# Fitting a nanobody to an enoyl-CoA hydratase/isomerase

How does one small protein complement a surface that is oily in some places and charged in others? This site, on an enoyl-CoA hydratase/isomerase from Sphingomonadaceae, sets hydrophobic helical side chains beside loops bearing aromatic, acidic and basic groups. The binder is a nanobody, with recognition loops CDR1, CDR2 and CDR3.

Target sequence, possibly a single domain: MSINVTLERDHHVAKIHFSKPPHNFACPDLMRQIADALYKVDSDPALRCSVLTSQGRSFCAGADLAGDTAIAGSGGMAAISKLYNQAERMFRRRKPIIAGVQGAAIGAGLGLAMAADFRVADATTRLSANFTRLGFHPGFALTYTLPRLLGEQRASWMMLSSERVKGETALSWGLVDRMVDEGTVAEEALAMAHEIAGNAPLALLAVRRTLMDGTANAAVAAMRREHAEQTALRATADYAEGVASVFERRPAHFIGS

Starting nanobody: QVQLQESGGGLVQAGDSLRLSCAASGRTSILLAMGWFRQAPGKEREFVAGILLSVGPTHYADFVKGRFTISRDNVKNTVYLQMNSLKPEDTAVYYCAARSGVAAADDEEGYNYWGQGTQVTVSS

Modelled complex:
């Protein structure tokens, strides 16, 4: 498993590119490296805006948080906690991110995409908070970030129904900000970042600070509630059924325990 | 880090049986599922069979048609592929794969860890 996160400079824009083949599943170490890169951007007065892109067919198809096996015990919830500790560092950053979101942004991957200020999509983009299909609970501050962006009704529908949202609908809902030709999300994200970075850097910092006041604390509070609910639901028979149903490509049969 | 080591490949005649083994070592506590893929010369790699490690649900490619059975030994961290009624068309390199994320059994891109492969050759 080879994680690679690079930070390159293009004038006043930081280009942060991550890879964790094959699907860029979020894990504590990947999130730590992204957060480390964002900290470097925050410290560099020449950098005004970041672009976040990923290698491969999917932006981030979920979390690499290993289930309970008969061999392994319950280690997956500790990994979720470590992942959310690193996600907090993203929410406390000072400068804006434009995310290029090709392919899947699912579960924790949607959480990562929502931690960015703006999102660019193409025809391959699929966004989902599909936790209830698995008998699980949203995480990565989605119970805060989705309602804040979409309003309570669309966010509730998305999180309760597990509906997968594609580019055209995502654009119409404001879930993504631009829709571009397949394979060009990184180019458009870079163009948007340069548009922001052409403006006065101290004003950019001040405006973002005003707009985002209190949001980092709210995201952290949401992740604590989400983690507690995830811990409880992971122990249910329905969670085990949800995982099996996805594995076998069949409808789940949930029983309420 | 997880390492996978396949064994049990070889040369057999059509109609014979063969059992492949895949031993997982390292941080196996992160694994949710394991599976088998195969690649014949000049063809793309294709799914054969998969198993969830905790509760044991299995899934098979259509071409298997009951000829192959996947199983596990959680004490040994080992997954087996019992291959019966082998045909020349089953000749391929067989790869063991494992993953820690939730996805369909046949989603090749969902598998994070791969073995080096073991050759199975079925002569007529």
């Amino acid at each position: 498993m080879s994680i690679n996160v690079t930070l390159e400079r293009d004038h006043h824009v930081a280009k942060i590119h991550f890879s964790k083949p094959p699907h860029n599943f979020a894990c504590p170490d990947l999130m730590r490296q992204i957060a480390d890169a964002l900290y470097k951007v925050d410290s560099d007065p020449a950098l005004r805006c970041s672009v976040l892109t990923s290698q491969g067919r999917s932006f981030c198809a979920g979390a690499d948080l290993a289930g309970d096996t008969a061999i392994a015990g319950s280690g997956g919830m500790a990994a979720i906690s470590k992942l959310y500790n690193q996600a907090e560092r993203m929410f406390r950053r000072r400068k804006p991110i434009i995310a290029g979101v090709q392919g899947a942004a699912i579960g924790a991957g949607l959480g990562l995409a929502m931690a960015a200020d703006f999102r660019v999509a193409d025809a391959t983009t699929r966004l989902s908070a599909n936790f209830t299909r698995l008998g699980f609970h949203p995480g990565f501050a989605l119970t805060y970030t989705l309602p804040r962006l979409l309003g309570e009704q669309r966010a509730s529908w998305m999180m309760l129904s597990s509906e997968r949202v594609k580019g055209e609908t995502a654009l119409s809902w404001g879930l993504v900000d631009r829709m571009v030709d397949e394979g060009t999300v990184a180019e458009e994200a870079l163009a948007m970042a340069h548009e922001i970075a052409g403006n006065a850097p101290l004003a950019l910092l001040a405006v973002r600070r005003t707009l985002m006041d209190g949001t980092a604390n709210a995201a952290v509070a949401a992740m604590r509630r989400e983690h507690a609910e995830q811990t409880a639901l992971r122990a249910t028979a329905d969670y085990a059924e949800g995982v099996a149903s996805v594995f076998e490509r069949r409808p789940a049969h949930f029983i309420g325990s | 880090q997880v390492q996978l080591q396949e064994s049990g490949g070889g040369l057999v005649q059509a109609g014979d049986s063969l059992r492949l083994s895949c031993a997982a070592s390292g941080r196996t506590s992160i694994l949710l599922a394991m599976g088998w893929f195969r690649q014949a010369p000049g063809k793309e790699r294709e799914f054969v069979a998969g198993i969830l490690l905790s509760v044991g649900p299995t899934h098979y490619a259509d071409f298997v048609k009951g000829r192959f059975t996947i199983s596990r030994d959680n004490v040994k961290n080992t997954v087996y592929l019992q291959m019966n009624s082998l045909k020349p068309e089953d000749t391929a390199v067989y790869y063991c794969a494992a993953r820690s994320g939730v996805a369909a059994a046949d989603d090749e891109e969902g598998y994070n860890y791969w073995g080096q492969g073991t050759q199975v050759t079925v002569s007529s």

All structures and outcomes here are computed predictions, not laboratory measurements. Numbering runs sequentially along each chain and follows no antibody scheme. Every change is in the binder, and each candidate is compared with its parent, the best design so far.

## CDR3 and the target's aromatic residues

Do A33T, G101L and V102L make the predicted association less stable? No, stability is about the same, and the parent stays. In CDR1, Thr33 meets target Phe247 as alanine does. In CDR3, Leu101 reaches target Phe25, while Leu102 adds target Leu134 to valine's partners, Val243 and Val246. The extra hydrophobic contact brings no net gain.

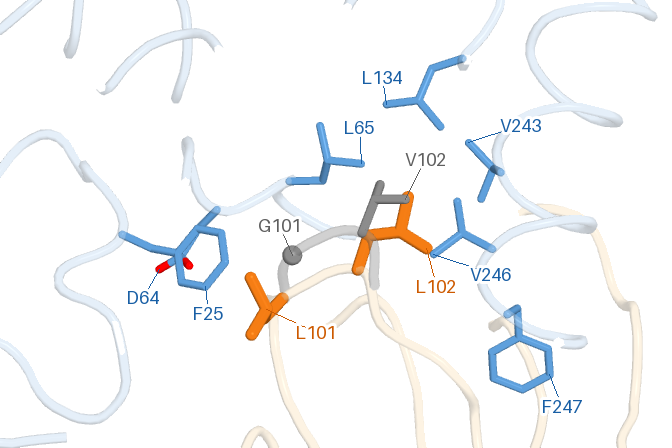
V102L and G101L near target Phe25, Leu134, Val243 and Val246, with old side chains gray, new ones orange and target residues blue. The close-ups each come from a single predicted structure, whose polar contacts are dashed; only those that persist from model to model count as bonds in the text.

What is the predicted binding outcome of A104Y, A105S and N112G? A large reduction, so the parent stays. In its CDR3, Ala104 lies against target Arg249, Ala105 shares a backbone hydrogen bond with target Phe247, and Asn112 grazes target Phe25 and Asp64. The candidate cannot be placed reliably. Tyrosine may crowd this close approach, but its effect is not isolated.

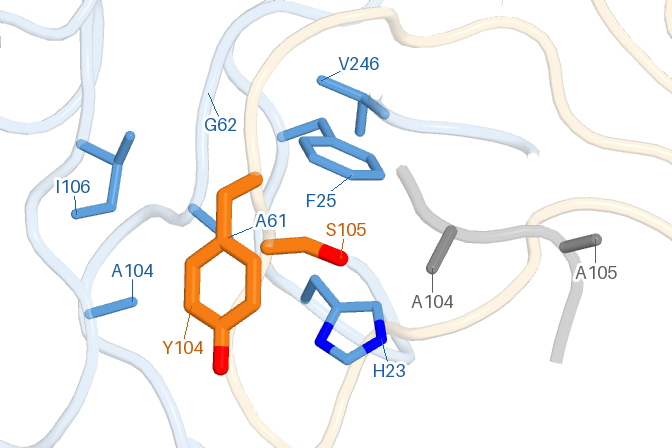
A104Y and A105S laid onto the parent's pose, with target His23, Phe25 and Val246.

Does predicted binding rise after A103G, E109D and G110Y? Yes, it rises, and this candidate becomes the parent. Tyr110 rests against target Phe25, where glycine only brushes target His23. Asp109 gives up glutamate's hydrogen bond to target His23 and salt bridge to Arg57, touching Pro22 instead. Binder position 103 stays marginal. The new aromatic pairing plausibly outweighs the polar losses, though the changes share the credit.

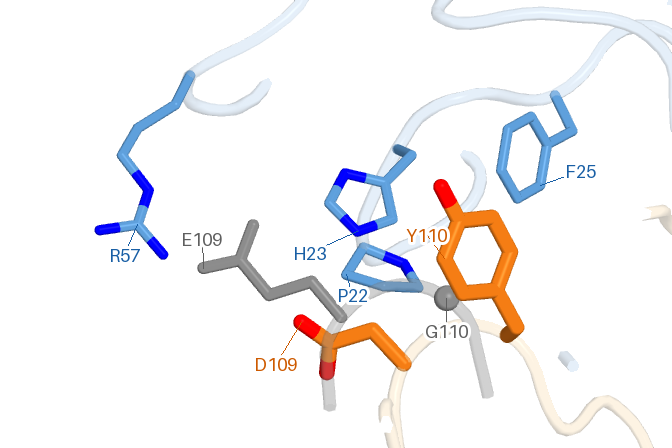
E109D and G110Y beside target Pro22, His23, Phe25 and Arg57.

## CDR2, CDR1 and neighboring contacts

In the model, do L52S, G101F and Y110K tighten or loosen the complex? They loosen it greatly, leaving no dependable pose, and are dropped. The parent's Leu52, in CDR2, covers target Val243, Ala244 and Phe247, a patch that small, polar serine would cover poorly. Lys110 also removes the ring beside target Phe25, and Phe101 adds bulk near target Asp64. Any of these could contribute.

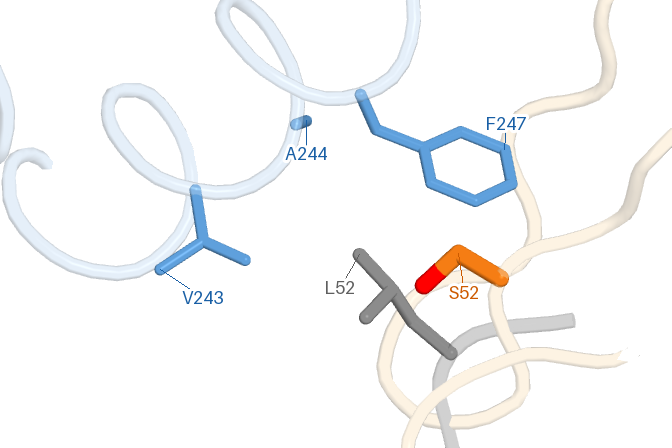
L52S facing target Val243, Ala244 and Phe247.

Do R27N and G50Y make the modelled association less stable? Yes, much less stable, and neither is kept. Arg27 in CDR1 has no lasting target contact, and Gly50 in CDR2 only skims target Phe247. The candidate's placement is uncertain, but a ring may not fit where glycine has no side chain.

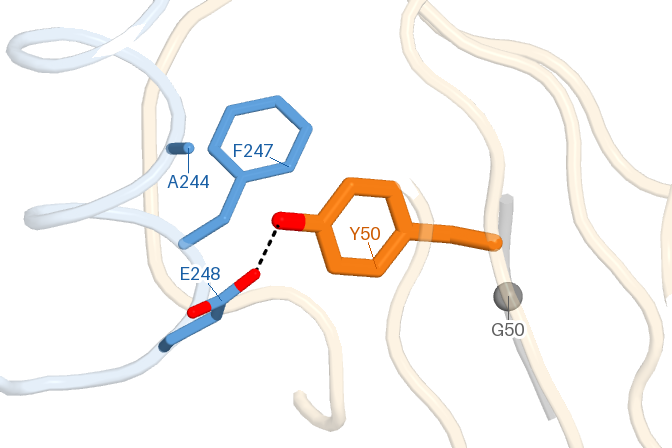
G50Y near target Ala244, Phe247 and Glu248.

What do S29E and G50E do to predicted binding? They reduce it sharply, and the parent stands. Its Ser29, in CDR1, lightly touches target Thr69, and its Gly50 borders target Phe247. With no trustworthy pose the cause stays open, although glutamate at 50 would bring both bulk and charge toward a hydrophobic ring.

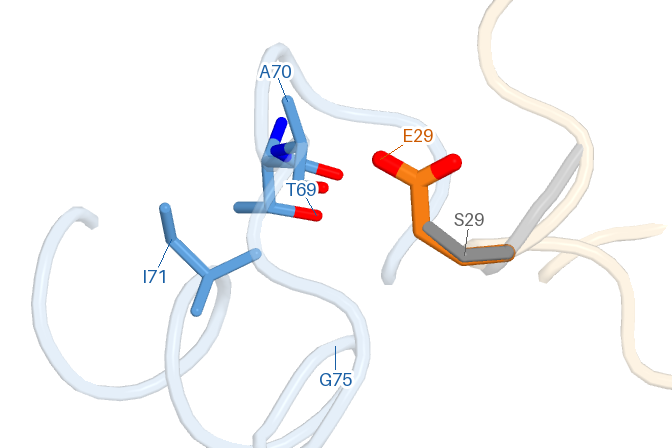
S29E laid onto the parent's pose, beside target Thr69, Ala70 and Ile71.

## CDR3 between target Asp64 and Arg249

Does computed binding rise after S100T and G101V? Yes, it rises, and both are carried forward. The parent's Ser100 lies against target Leu65 and Ala66, whereas Thr100 hydrogen-bonds to target Asp64. Val101 contacts target Phe25 and Asp64, where glycine hardly reaches the latter. Both new residues branch close to the backbone, which may steady the loop.

Elsewhere, binder Asp109 gains a salt bridge to target Arg57, while binder Leu32 loses target Val243 and binder Val102 loses target Val246.

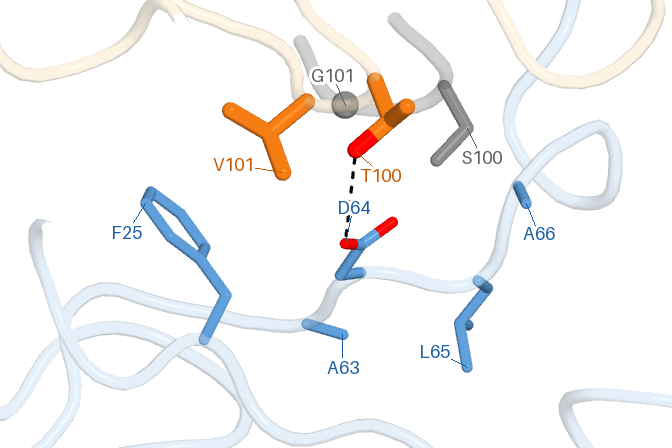
S100T and G101V with target Phe25, Asp64, Leu65 and Ala66.

Do H59I, V101D and A104W tighten or loosen the modelled complex? They loosen it severely and are discarded. The parent's His59, in CDR2, contacts target Glu248, and isoleucine offers that acid no polar partner. Asp101 would put negative charge beside target Asp64, and Trp104 a large ring by target Arg249. No reliable pose emerges to separate these possible liabilities.

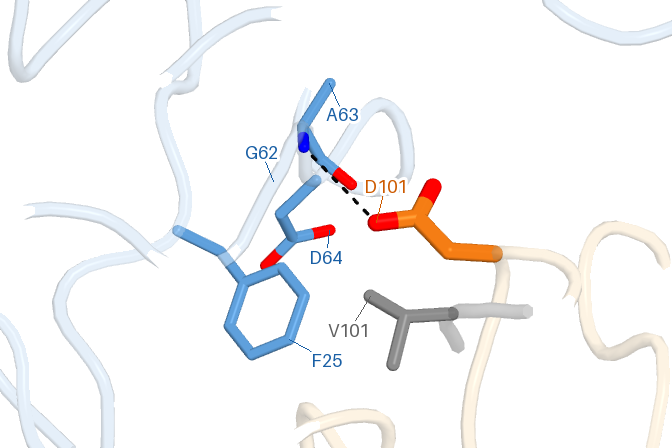
V101D near target Phe25, Ala63 and Asp64.

Do V102Y and D106T make the predicted association less stable? Yes, far less stable, so the parent remains. Tyr102 keeps valine's contact with target Val243, reaches Leu134 and hydrogen-bonds to Tyr239. However, neutral Thr106 loses aspartate's salt bridge to target Arg249, and binder Asp109 loses its bridge to target Arg57. The lost charge pairing may outweigh the gains, though tyrosine could carry its own cost.

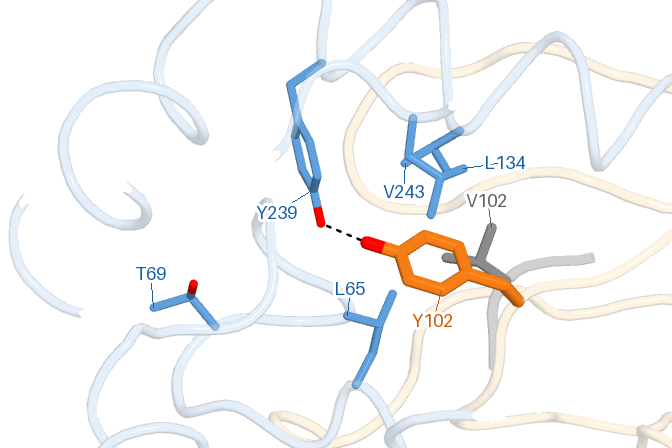
V102Y among target Leu134, Tyr239 and Val243.

What is the computed binding outcome of G103P and Y113E? A steep reduction, and both are dropped. Binder Gly103 only grazes target Val246 and Phe247, and binder Tyr113 target Met1, so direct contacts explain little. The candidate has no convincing pose, perhaps because proline restricts a bend in CDR3 or the loop needs its tyrosine for support.

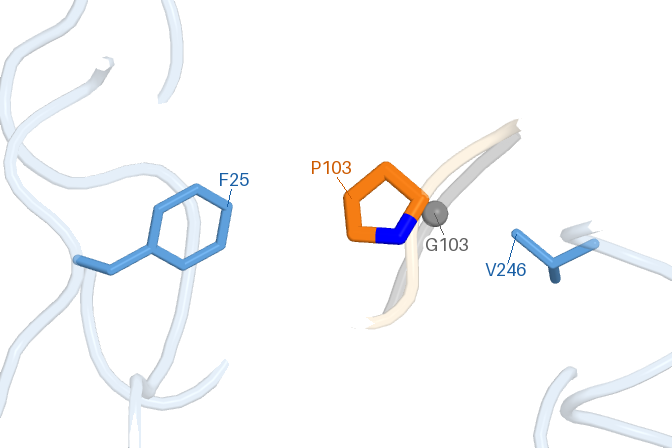
G103P near target Phe25 and Val246.

Does predicted binding rise after V55T and A104P? Yes, it rises, making this the new parent. In CDR2, Thr55 gives up valine's contact with target Ile71, while Pro104 meets target Arg249 just as alanine does. The contacts do not explain the gain. Compact, rigid proline may hold CDR3 in a suitable shape, but it is not tested alone.

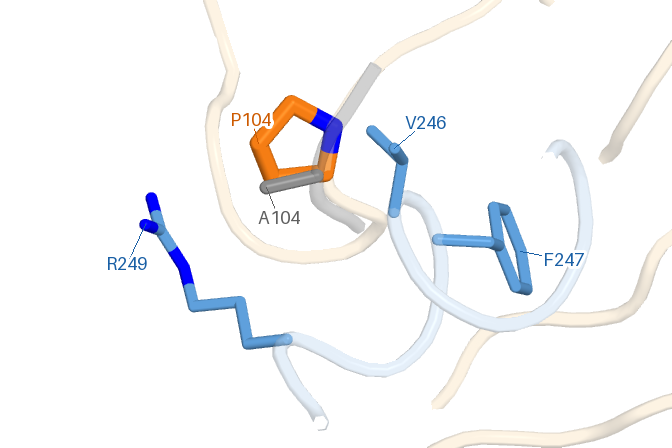
A104P beside target Val246, Phe247 and Arg249.

In the model, do G50Q, V101P and P104Y tighten or loosen the complex? They loosen it greatly, and none is retained. Gln50 adds bulk near target Phe247, Pro101 replaces the valine against target Phe25 and Asp64, and Tyr104 enlarges the residue by target Arg249. The pose is unresolved, as with earlier substitutions at 50 and aromatic rings at 104.

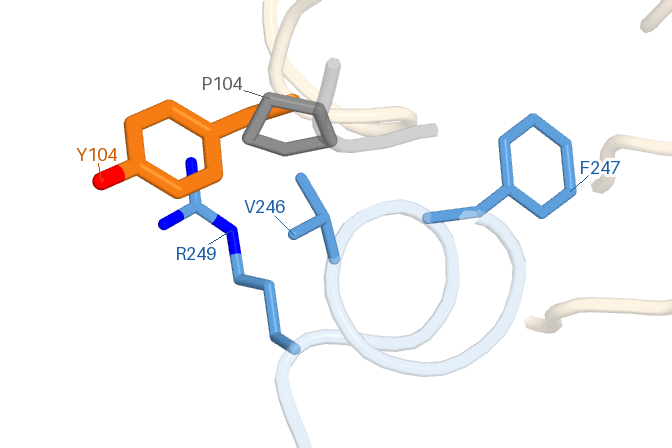
P104Y laid onto the parent's pose, with target Val246, Phe247 and Arg249.

## CDR2 and CDR3 across the site

Do S54K and V102I make the computed association less stable? No, stability is about the same, and the parent stays. Ser54 in CDR2 has no steady partner, and lysine merely brushes target Ile71. Ile102 meets target Val243 as valine does, so its extra carbon finds nothing new.

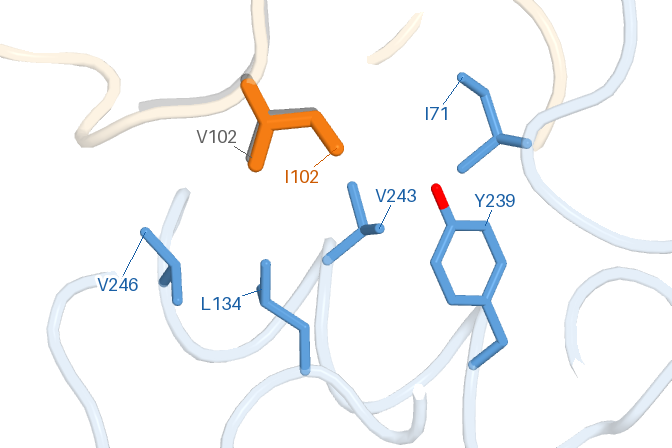
V102I with target Leu134, Tyr239, Val243 and Val246.

What is the predicted binding outcome of G50D and D106H? A large reduction, and both are set aside. Asp50 brings charge near target Phe247, while His106 removes the carboxylate that pairs with target Arg249. The candidate cannot be positioned with confidence, and either change could be responsible.

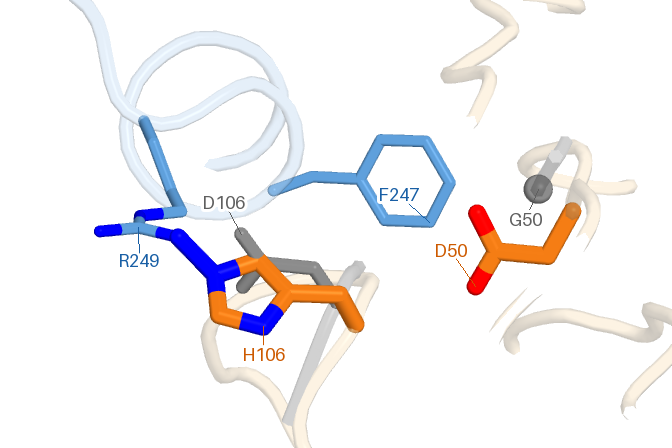
D106H and G50D with target Phe247 and Arg249.

Does modelled binding rise after S54E and D109E? No, it stays essentially flat, so the parent is kept. Glu54, like serine, finds no lasting partner. Glu109 trades aspartate's contact with target Pro22 for a hydrogen bond to His23 and a salt bridge to Arg57. Such polar bonds may only repay the cost of shedding water.

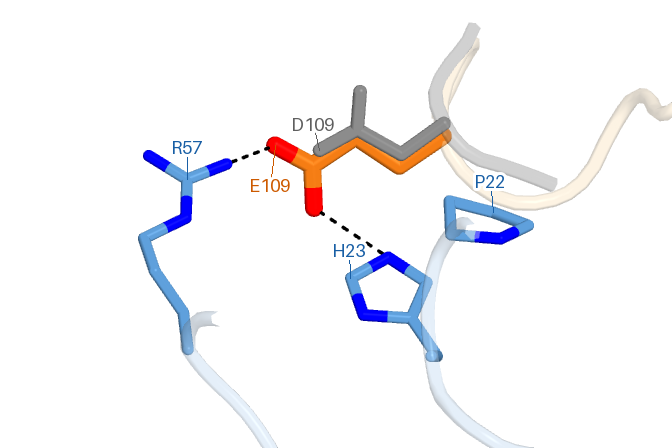
D109E beside target Pro22, His23 and Arg57.

Do V101T and V102I tighten or loosen the predicted complex? Neither, as it is about unchanged, and the parent stays. Thr101 has nearly valine's shape and keeps its contacts with target Phe25 and Asp64, while Ile102 still meets target Val243. Similar shapes appear to do similar work.

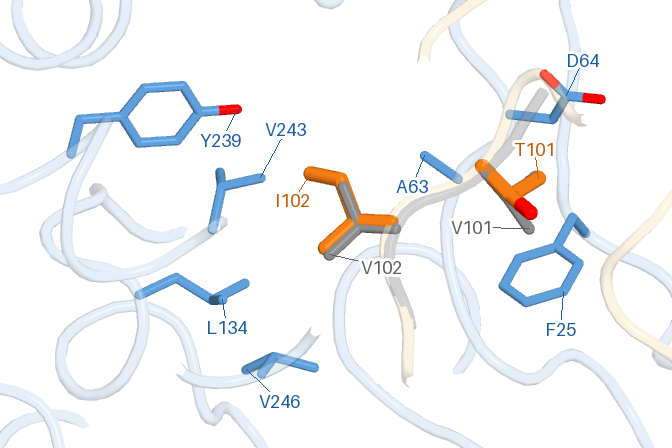
V101T and V102I with target Phe25, Asp64 and Val243.

## The whole interface

The best design carries V55T, S100T, G101V, A103G, A104P, E109D and G110Y. It is predicted to bind far better than the starting nanobody, with a confidently modelled interface.

Final nanobody: QVQLQESGGGLVQAGDSLRLSCAASGRTSILLAMGWFRQAPGKEREFVAGILLSTGPTHYADFVKGRFTISRDNVKNTVYLQMNSLKPEDTAVYYCAARTVVGPADDEDYYNYWGQGTQVTVSS

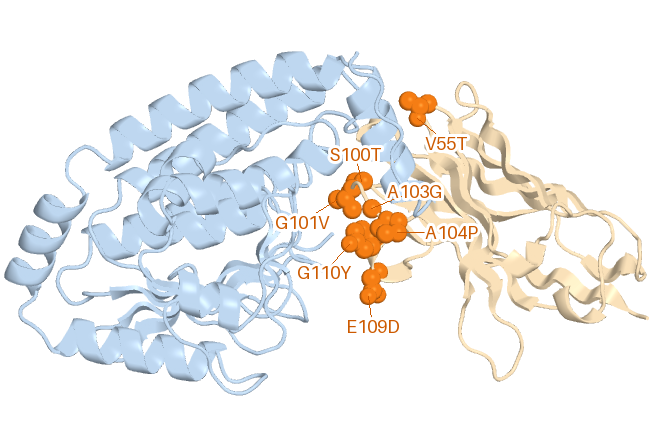
The final complex, with the target pale blue, the binder pale orange and side chains that differ from the start shown as orange spheres.

What does this target want from a binder? The predictions favor hydrophobic cover for its helical patch of Val243, Ala244 and Phe247, supplied by binder Ala33, Leu52, Pro57 and Val102. Leucine and isoleucine also appear tolerated at 102. Binder Ala105 adds a backbone hydrogen bond to target Phe247, and binder His59 meets target Glu248.

At the target's loops, the predictions favor a hydroxyl at binder Thr100 for target Asp64, a compact branched residue at 101 and an aromatic Tyr110 for target Phe25, and Pro104 with acidic Asp106 for target Arg249. Either acid appears to serve at binder 109. CDR1 adds a backbone hydrogen bond from Ser29 to target Ala70, and its Ile30 lies against target Ala66 and Gly67.

The predictions argue against replacing binder Gly50, putting large rings at 104, removing the acid at 106, or placing phenylalanine, aspartate or proline at 101. They also disfavor the candidates with Ser52, Lys110, Tyr102 or Pro103. Every candidate combines changes, so the recurring patterns deserve the most weight.